The target was a DUF3298 domain-containing protein from Jeotgalicoccus, possibly a single domain of it: MIFANGDKVITYQDDASVIKNIKAQYDQEALKVNNPYIGEVAFTKNTVSFYYDPVEVMENENTIEPANYIISIVEPMLDSVSEGK

The starting binder was an antibody Fv: VH: EVQLVESGGGLVQPGGSLRLSCAASGFTLDESAIHWVRQAPGKGLEWVASISFAYGFTYYADSVKGRFTISADTSKNTAYLQMNSLRAEDTAVYYCARLTVVPSYSGDDSGGYWGQGTLVTVSS VL: DIQMTQSPSSLSASVGDRVTITCRASQSIYYLLAWYQQKPGKAPKLLIYSATSLQSGVPSRFSGSRSGTDFTLTISSLQPEDFATYYCQQGSSLPYTFGQGTKVEIK

This is the structural model for those sequences.
Amino acid sequence: MIFANGDKVITYQDDASVIKNIKAQYDQEALKVNNPYIGEVAFTKNTVSFYYDPVEVMENENTIEPANYIISIVEPMLDSVSEGK
Amino acid sequence: EVQLVESGGGLVQPGGSLRLSCAASGFTLDESAIHWVRQAPGKGLEWVASISFAYGFTYYADSVKGRFTISADTSKNTAYLQMNSLRAEDTAVYYCARLTVVPSYSGDDSGGYWGQGTLVTVSS
Amino acid sequence: DIQMTQSPSSLSASVGDRVTITCRASQSIYYLLAWYQQKPGKAPKLLIYSATSLQSGVPSRFSGSRSGTDFTLTISSLQPEDFATYYCQQGSSLPYTFGQGTKVEIK
């Protein structure tokens, strides 16, 4: 499940095994989170969170709801990893 | 309870002006965008303008740029649409709405709130 | 601008029928799509958000699905109160755009 967690964070929540797999790929640099608006990526047991700059997104991407834009970047990437849990 | 209430519609001649209001209650406008969407008689929905209160960004459809101005007064929890140089094709019911297509942290409270609409008629 | 092509423009169906309505986006919008129901003289009512998520208080006979840029609203068993016009809306980028609408008539 992916959702907006305030106005600066997008959070993906899933079973711990899925999050562990995502973290493993992130630590090995197999999961590319190379986007100018996304800074910190933080993990808990059941979540991964993407911190972003809403002002930079709104200034550059013609959107007034920057979370929608960030989801459009991260969701496809996460779908490819979360299959086969 | 979340509520949006539009007002200020009416009959106006081409070239005239109107100011629409959207009074919000049950939430603050500080982290939300408010959108104006219009529907001409017998036609579909057309996005018109948006404002982010927290960041001060405003956006307009090409059909209204330079003629319409969206603004807000946070002390009154109210958004406004100033419509100048009105044309016959601006005739529509105008809705204010929260247009969110993603879930928020608190579940399904991120959108789906529309006012009742206010009719603007631009006719000679 | 992202064009939303909605079909059919109208349909007639009997109570109990399964009804499907489709929208196609002119470019990827991921899951950033909503479905609305609008009855005459009323504001649009949100049915589905994030392409597949049912809004609170909406009957479970309504569902949404996505395949790439193709989105479907399904009413599994049409009821008399489902007479309305239905719109899809993309929320990916401004200008936010709506499908042209589908008028559903009950036989």
């Amino acid at each position: 499940m992916i959702f907006a967690n305030g106005d600066k964070v997008i959070t993906y929540q899933d079973d711990a095994s899925v999050i562990k797999n995502i973290k493993a790929q992130y630590d090995q640099e197999a999961l590319k989170v190379n986007n100018p608006y996304i800074g910190e990526v933080a993990f808990t047991k059941n979540t991964v969170s993407f911190y972003y700059d809403p002002v930079e997104v709104m200034e550059n991407e013609n959107t007034i709801e920057p979370a929608n834009y960030i989801i459009s970047i991260v969701e496809p990437m996460l779908d490819s990893v979360s299959e086969g849990k | 309870e979340v509520q949006l209430v539009e007002s200020g519609g009416g009959l106006v001649q081409p070239g005239g002006s109107l100011r629409l209001s959207c009074a919000a209650s049950g939430f603050t406008l500080d982290e939300s965008a408010i959108h104006w969407v219009r529907q001409a008689p017998g036609k579909g929905l057309e996005w018109v303008a948006s404002i982010s209160f927290a960041y001060g960004f405003t956006y307009y459809a090409d059909s209204v740029k330079g003629r319409f101005t969206i603004s807000a007064d946070t002390s009154k929890n109210t958004a406004y649409l100033q419509m100048n140089s009105l044309r016959a094709e601006d005739t529509a019911v105008y809705y204010c709405a929260r247009l969110t297509v993603v879930p928020s942290y608190s579940g399904d409270d991120s959108g789906g709130y529309w006012g009742q609409g206010t009719l603007v008629t631009v006719s000679s | 601008d992202i064009q939303m092509t909605q079909s059919p423009s109208s349909l007639s169906a009997s109570v109990g029928d399964r009804v499907t309505i489709t929208c196609r986006a002119s470019q990827s919008i991921y899951y950033l799509l909503a479905w609305y129901q609008q009855k005459p003289g009323k504001a649009p009512k949100l049915l589905i958000y994030s392409a597949t998520s049912l809004q609170s208080g909406v009957p479970s006979r309504f569902s949404g699905s996505r395949s790439g840029t193709d989105f479907t609203l399904t009413i599994s068993s049409l009821q008399p109160e489902d007479f309305a016009t239905y719109y899809c809306q993309q929320g990916s980028s401004l200008p936010y755009t709506f499908g042209q609408g589908t008028k559903v008539e009950i036989k």

The site combined the target's N-terminal strand and loop, a helix around Met58, the loop from Asn62 to Glu65, and a helix running from Pro66 to Pro76. Below, H: and L: mark the antibody's heavy and light chains, target residues have no prefix, and each chain is numbered sequentially. Every structure and outcome here was computed, and no binding was measured.

At the start, CDR-H2 covered Met58 and Ile64, CDR-H3 lay along Phe3 to Asn5 and reached Ile71, and the light chain ran from Asn62 to Pro76. Each variant was compared with the parent, the best design up to that point.

The first variant combined H:Y59V in CDR-H2 with H:V102I in CDR-H3, and it came out ahead in the prediction. H:Tyr59 had hydrogen-bonded to the backbone of Met58 and Thr63, whereas valine kept only the packing against Ile64. H:Ile102 met Ile71 as valine had, with an extra carbon that may have suited this hydrophobic neighbor. The contacts, mostly losses, did not explain the gain. Both edits were carried forward.

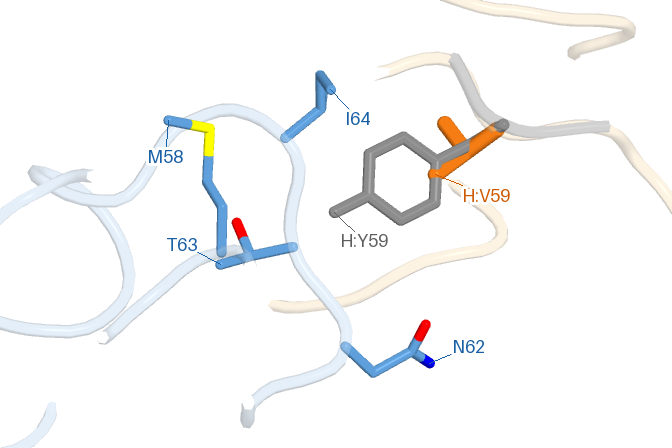
H:Y59V beside Met58, Asn62, Thr63 and Ile64, with the old side chain gray, the new one orange and target residues blue. Only one of the repeated predictions is pictured each time, with dashes for its possible hydrogen bonds; only those that persist from model to model count as bonds in the text.

H:S50N, in CDR-H2, fell far behind in the prediction. The serine had sat against Ile64, and with asparagine the complex could not be modelled with confidence. A larger polar amide was probably hard to accommodate beside that hydrocarbon side chain.

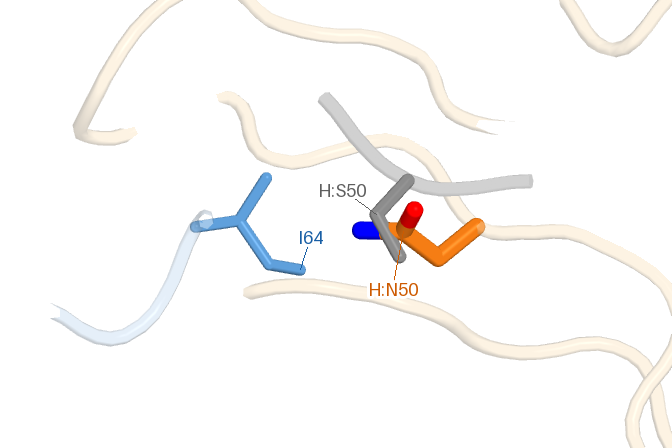
H:S50N next to Ile64.

With H:S52Y and L:S53R, the design moved ahead in the prediction. H:Ser52 had touched only Ile64, but tyrosine spanned Met58, Ile64 and Pro66, a nonpolar surface well suited to a ring. In CDR-L2, where serine had made no lasting contact, L:Arg53 formed a salt bridge with Glu75. Either could have helped, and both entered the parent.

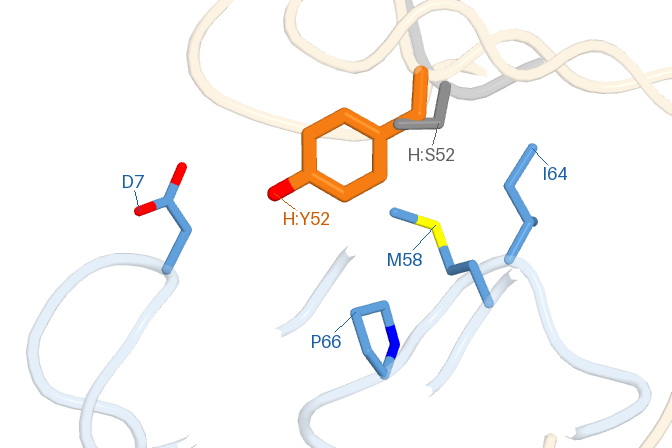
H:S52Y among Asp7, Met58, Ile64 and Pro66.

H:Y52V came out far behind in the prediction. The ring over Met58, Ile64 and Pro66 was gone, and no reliable complex emerged. Since the smaller serine had been tolerated earlier, valine's branching next to the backbone may have mattered as well as its short reach.

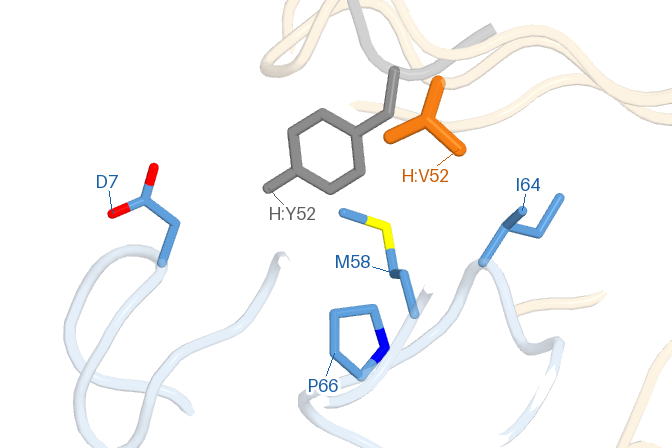
H:Y52V with Asp7, Met58, Ile64 and Pro66.

Pairing H:Y52L with H:I102N also left the design far behind in the prediction. Leucine held Met58 and Ile64 but missed Pro66. Asparagine only grazed Ala67 and Ile71, where isoleucine had packed, and H:Phe57 slipped off Val55 and Glu59. Both hydrophobic patches seemed less well covered, though the blame could not be divided.

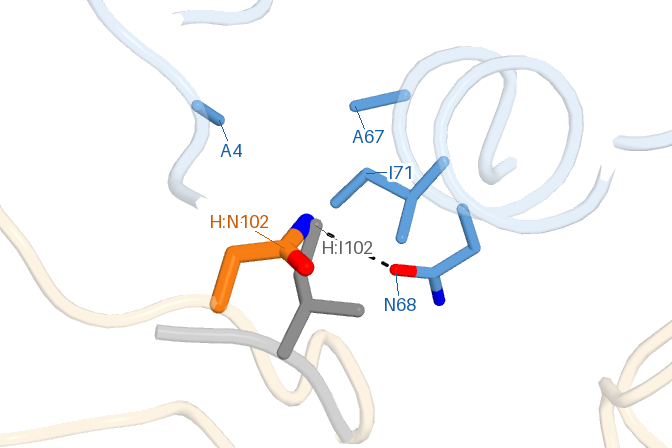
H:I102N near Ala4, Ala67, Asn68 and Ile71.

The next variant, H:Y52V with H:Y55Q, landed far behind in the prediction. H:Tyr55 had hydrogen-bonded to Asp7 while lying against Pro54, Val55 and Met58, and the variant gave no dependable model. Glutamine lacks that broad ring face, but H:Y52V had done as badly alone, so the effect of H:Y55Q remained unknown.

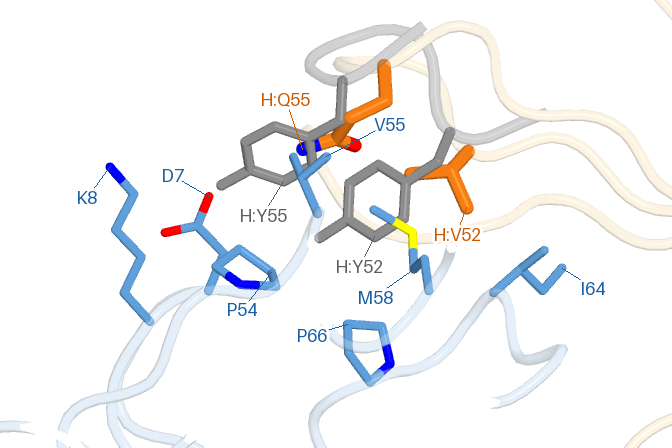
H:Y55Q and H:Y52V with Asp7, Lys8, Pro54, Val55, Met58, Ile64 and Pro66.

H:Y52I together with L:Y30M trailed the parent by a wide margin in the prediction. Again the placement of the antibody was uncertain. Isoleucine branches as valine does and may have shared its difficulty. In CDR-L1, L:Tyr30 had rested on Ser72, Glu75 and Pro76 and donated a hydrogen bond to Glu75, which methionine cannot do. Either edit could have been responsible.

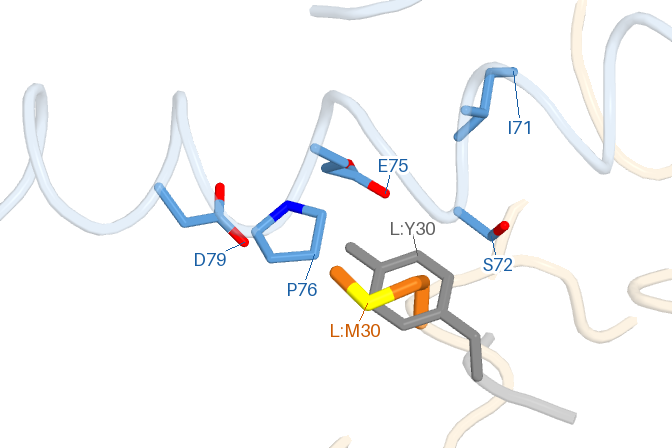
L:Y30M beside Ile71, Ser72, Glu75, Pro76 and Asp79.

H:Y52H came out about level in the prediction. Histidine kept Met58 and Ile64 and lost Pro66, while H:Ala33 regained contact with Ile64. This suggested that a flat ring mattered more than tyrosine's hydroxyl or its reach to Pro66. The parent kept tyrosine.

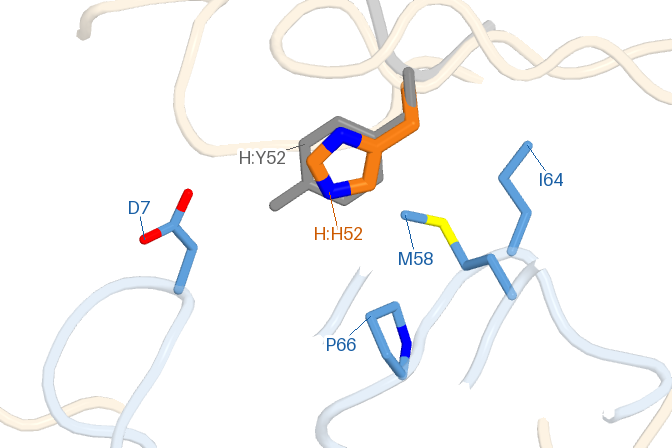
H:Y52H among Asp7, Met58, Ile64 and Pro66.

H:I102Y and L:L94F together put the design far behind in the prediction. H:Ile102 had fitted against Ala67 and Ile71, and L:Leu94, in CDR-L3, had packed against Asn62 and Thr63 while its backbone hydrogen-bonded to Asn62. With rings at both positions no convincing complex formed, perhaps because one or both were too bulky.

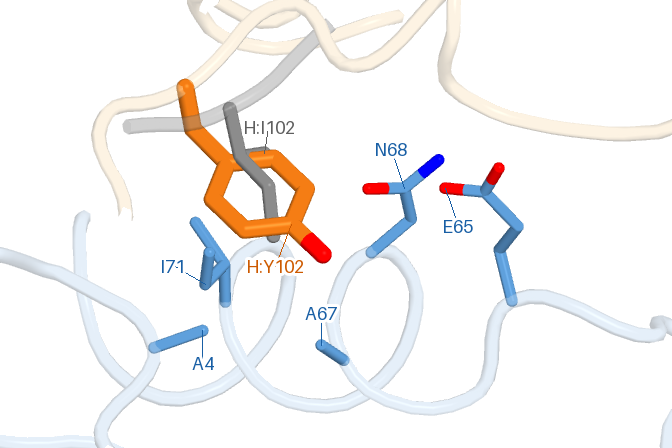
H:I102Y with Ala4, Glu65, Ala67, Asn68 and Ile71.

L:Y31K, in CDR-L1, came out far ahead in the prediction. In the parent, this tyrosine no longer had a stable target contact, whereas lysine made a salt bridge with Glu75. A long, flexible cation suits an acidic helix face, and that pairing was the likely source of the gain. H:Glu31 also came against Asp7, an unpromising meeting of like charges. The lysine was carried forward.

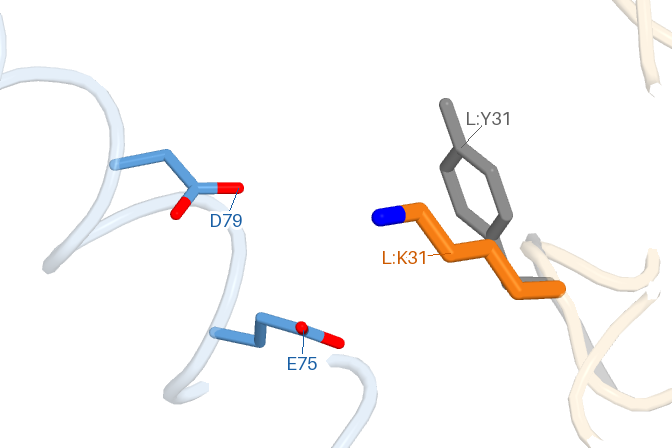
L:Y31K near Glu75 and Asp79.

Combining H:I51K with H:Y52W left the prediction essentially unchanged. Heavy-chain position 51 only brushed Ile64 with either side chain. Tryptophan kept Ile64 and Pro66 and traded Met58 for Asp7, consistent with this spot accepting rings of several sizes. Neither edit was kept.

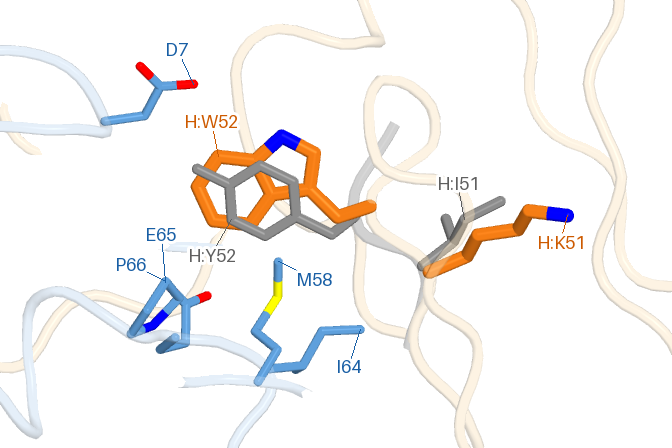
H:Y52W and H:I51K with Asp7, Met58, Ile64, Glu65 and Pro66.

A variant with H:P103Y and L:L94D dropped far behind in the prediction. Tyrosine still met Phe3, but the main-chain hydrogen bond between H:Pro103 and Ala4 disappeared, possibly because proline had set the loop's shape. Aspartate kept one backbone bond to Asn62 and lost leucine's packing on Asn62 and Thr63. It also brought negative charge to an already acidic region.

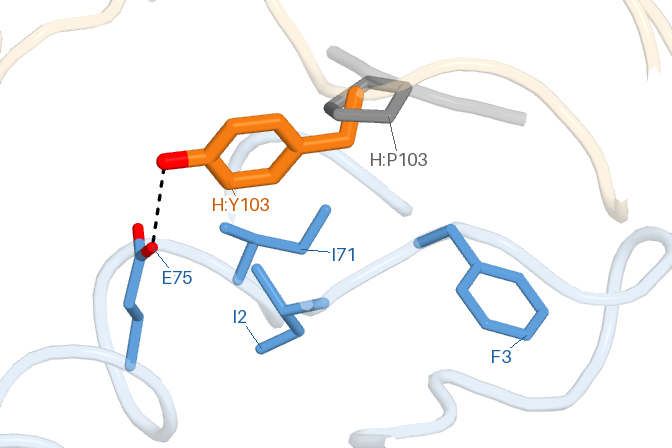
H:P103Y beside Ile2, Phe3, Ile71 and Glu75.

H:T58Y with L:L94V roughly tied with the parent in the prediction. Heavy-chain position 58 hardly reached Ile64 before or after. Valine preserved both of leucine's backbone bonds and its packing on Asn62 and Thr63, so a smaller aliphatic residue appeared sufficient. The parent stayed as it was.

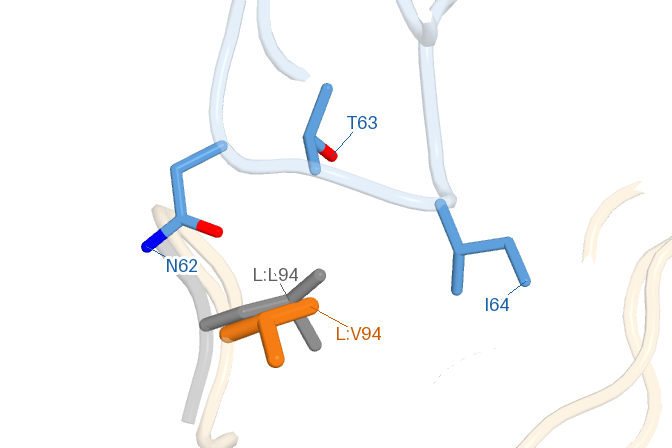
L:L94V against Asn62, Thr63 and Ile64.

H:S50N, tried on the newer parent, again came out far behind in the prediction. This time a complex was modelled, with asparagine against Ile64 as serine had been, but H:His35 lost its packing on Glu65 and H:Tyr52 left Pro66. The larger side chain may have disturbed its neighbors.

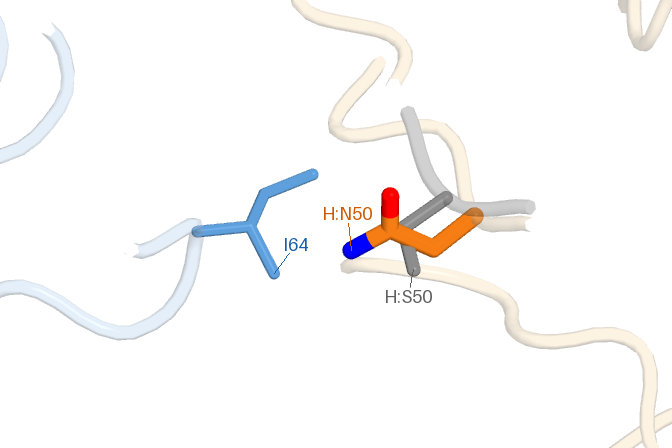
H:S50N alongside Ile64.

With H:H35V and H:P103L, the variant sat far behind in the prediction. H:His35, in CDR-H1, had hydrogen-bonded to Glu65, while valine, short and without a donor, made no persistent contact. Leucine gave up proline's hold on Phe3 and Ala4 and only skimmed Ile71. Several hydrophobic contacts elsewhere also went, and neither edit could be singled out.

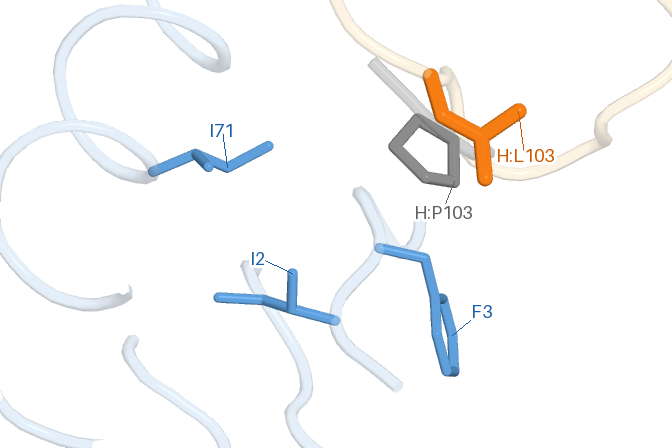
H:P103L near Ile2, Phe3 and Ile71.

H:V101Y plus L:Y96H came out far behind in the prediction. In CDR-H3, tyrosine packed against Asn68, which valine had scarcely reached. In CDR-L3, however, L:Tyr96 had hydrogen-bonded to Thr63 and the backbone of Ile64 and Glu65, and the shorter histidine hardly met that loop. Losing this network seemed the likelier cause, although the edits were not tested apart.

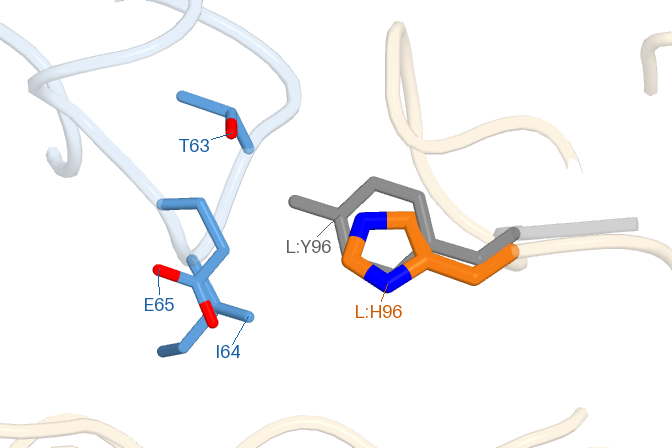
L:Y96H with Thr63, Ile64 and Glu65.

The best design overall was the L:Y31K variant, which also carried H:S52Y, H:Y59V, H:V102I and L:S53R. It came out far ahead of the start in the prediction, with a confidently modelled interface, although the L:Arg53 salt bridge was no longer among its contacts.

Its sequences were: VH: EVQLVESGGGLVQPGGSLRLSCAASGFTLDESAIHWVRQAPGKGLEWVASIYFAYGFTVYADSVKGRFTISADTSKNTAYLQMNSLRAEDTAVYYCARLTVIPSYSGDDSGGYWGQGTLVTVSS VL: DIQMTQSPSSLSASVGDRVTITCRASQSIYKLLAWYQQKPGKAPKLLIYSATRLQSGVPSRFSGSRSGTDFTLTISSLQPEDFATYYCQQGSSLPYTFGQGTKVEIK

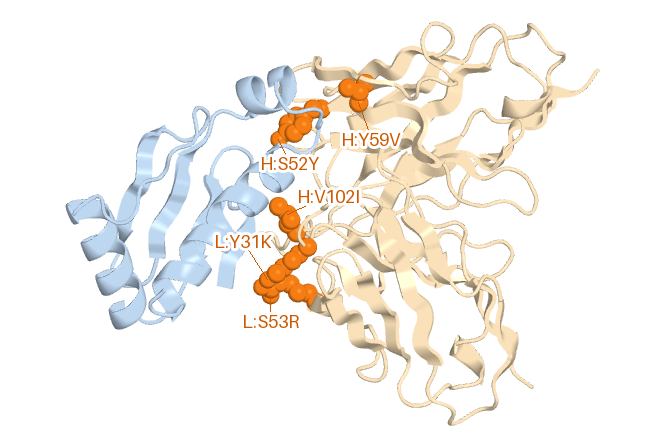
The final complex, with the target pale blue, the binder pale orange and side chains that differ from the start as orange spheres.

For this target, the predictions favored hydrophobic cover over Met58, Ile64 and Pro66, with a ring at H:52 (tyrosine, histidine or tryptophan) supported by H:Tyr55, H:Phe57 and H:Val59. They favored a small serine at H:50 and a positive charge facing Glu75, most clearly lysine at L:31. The best designs also kept aliphatic side chains at H:102, against Ile71, and L:94, against Asn62 and Thr63. H:Pro103 and H:Tyr105 bonded to the Ala4 backbone, and H:His35, L:Tyr96 and L:Tyr30 supplied hydrogen bonds around Glu65 and Glu75, though none of these was tested alone.

The clearest things to avoid, by prediction, were asparagine at H:50 and valine at H:52. Paired edits argued more tentatively against other aliphatic residues at H:52, polar or bulky replacements at H:102 and L:94, and removing H:Pro103, H:His35 or L:Tyr96.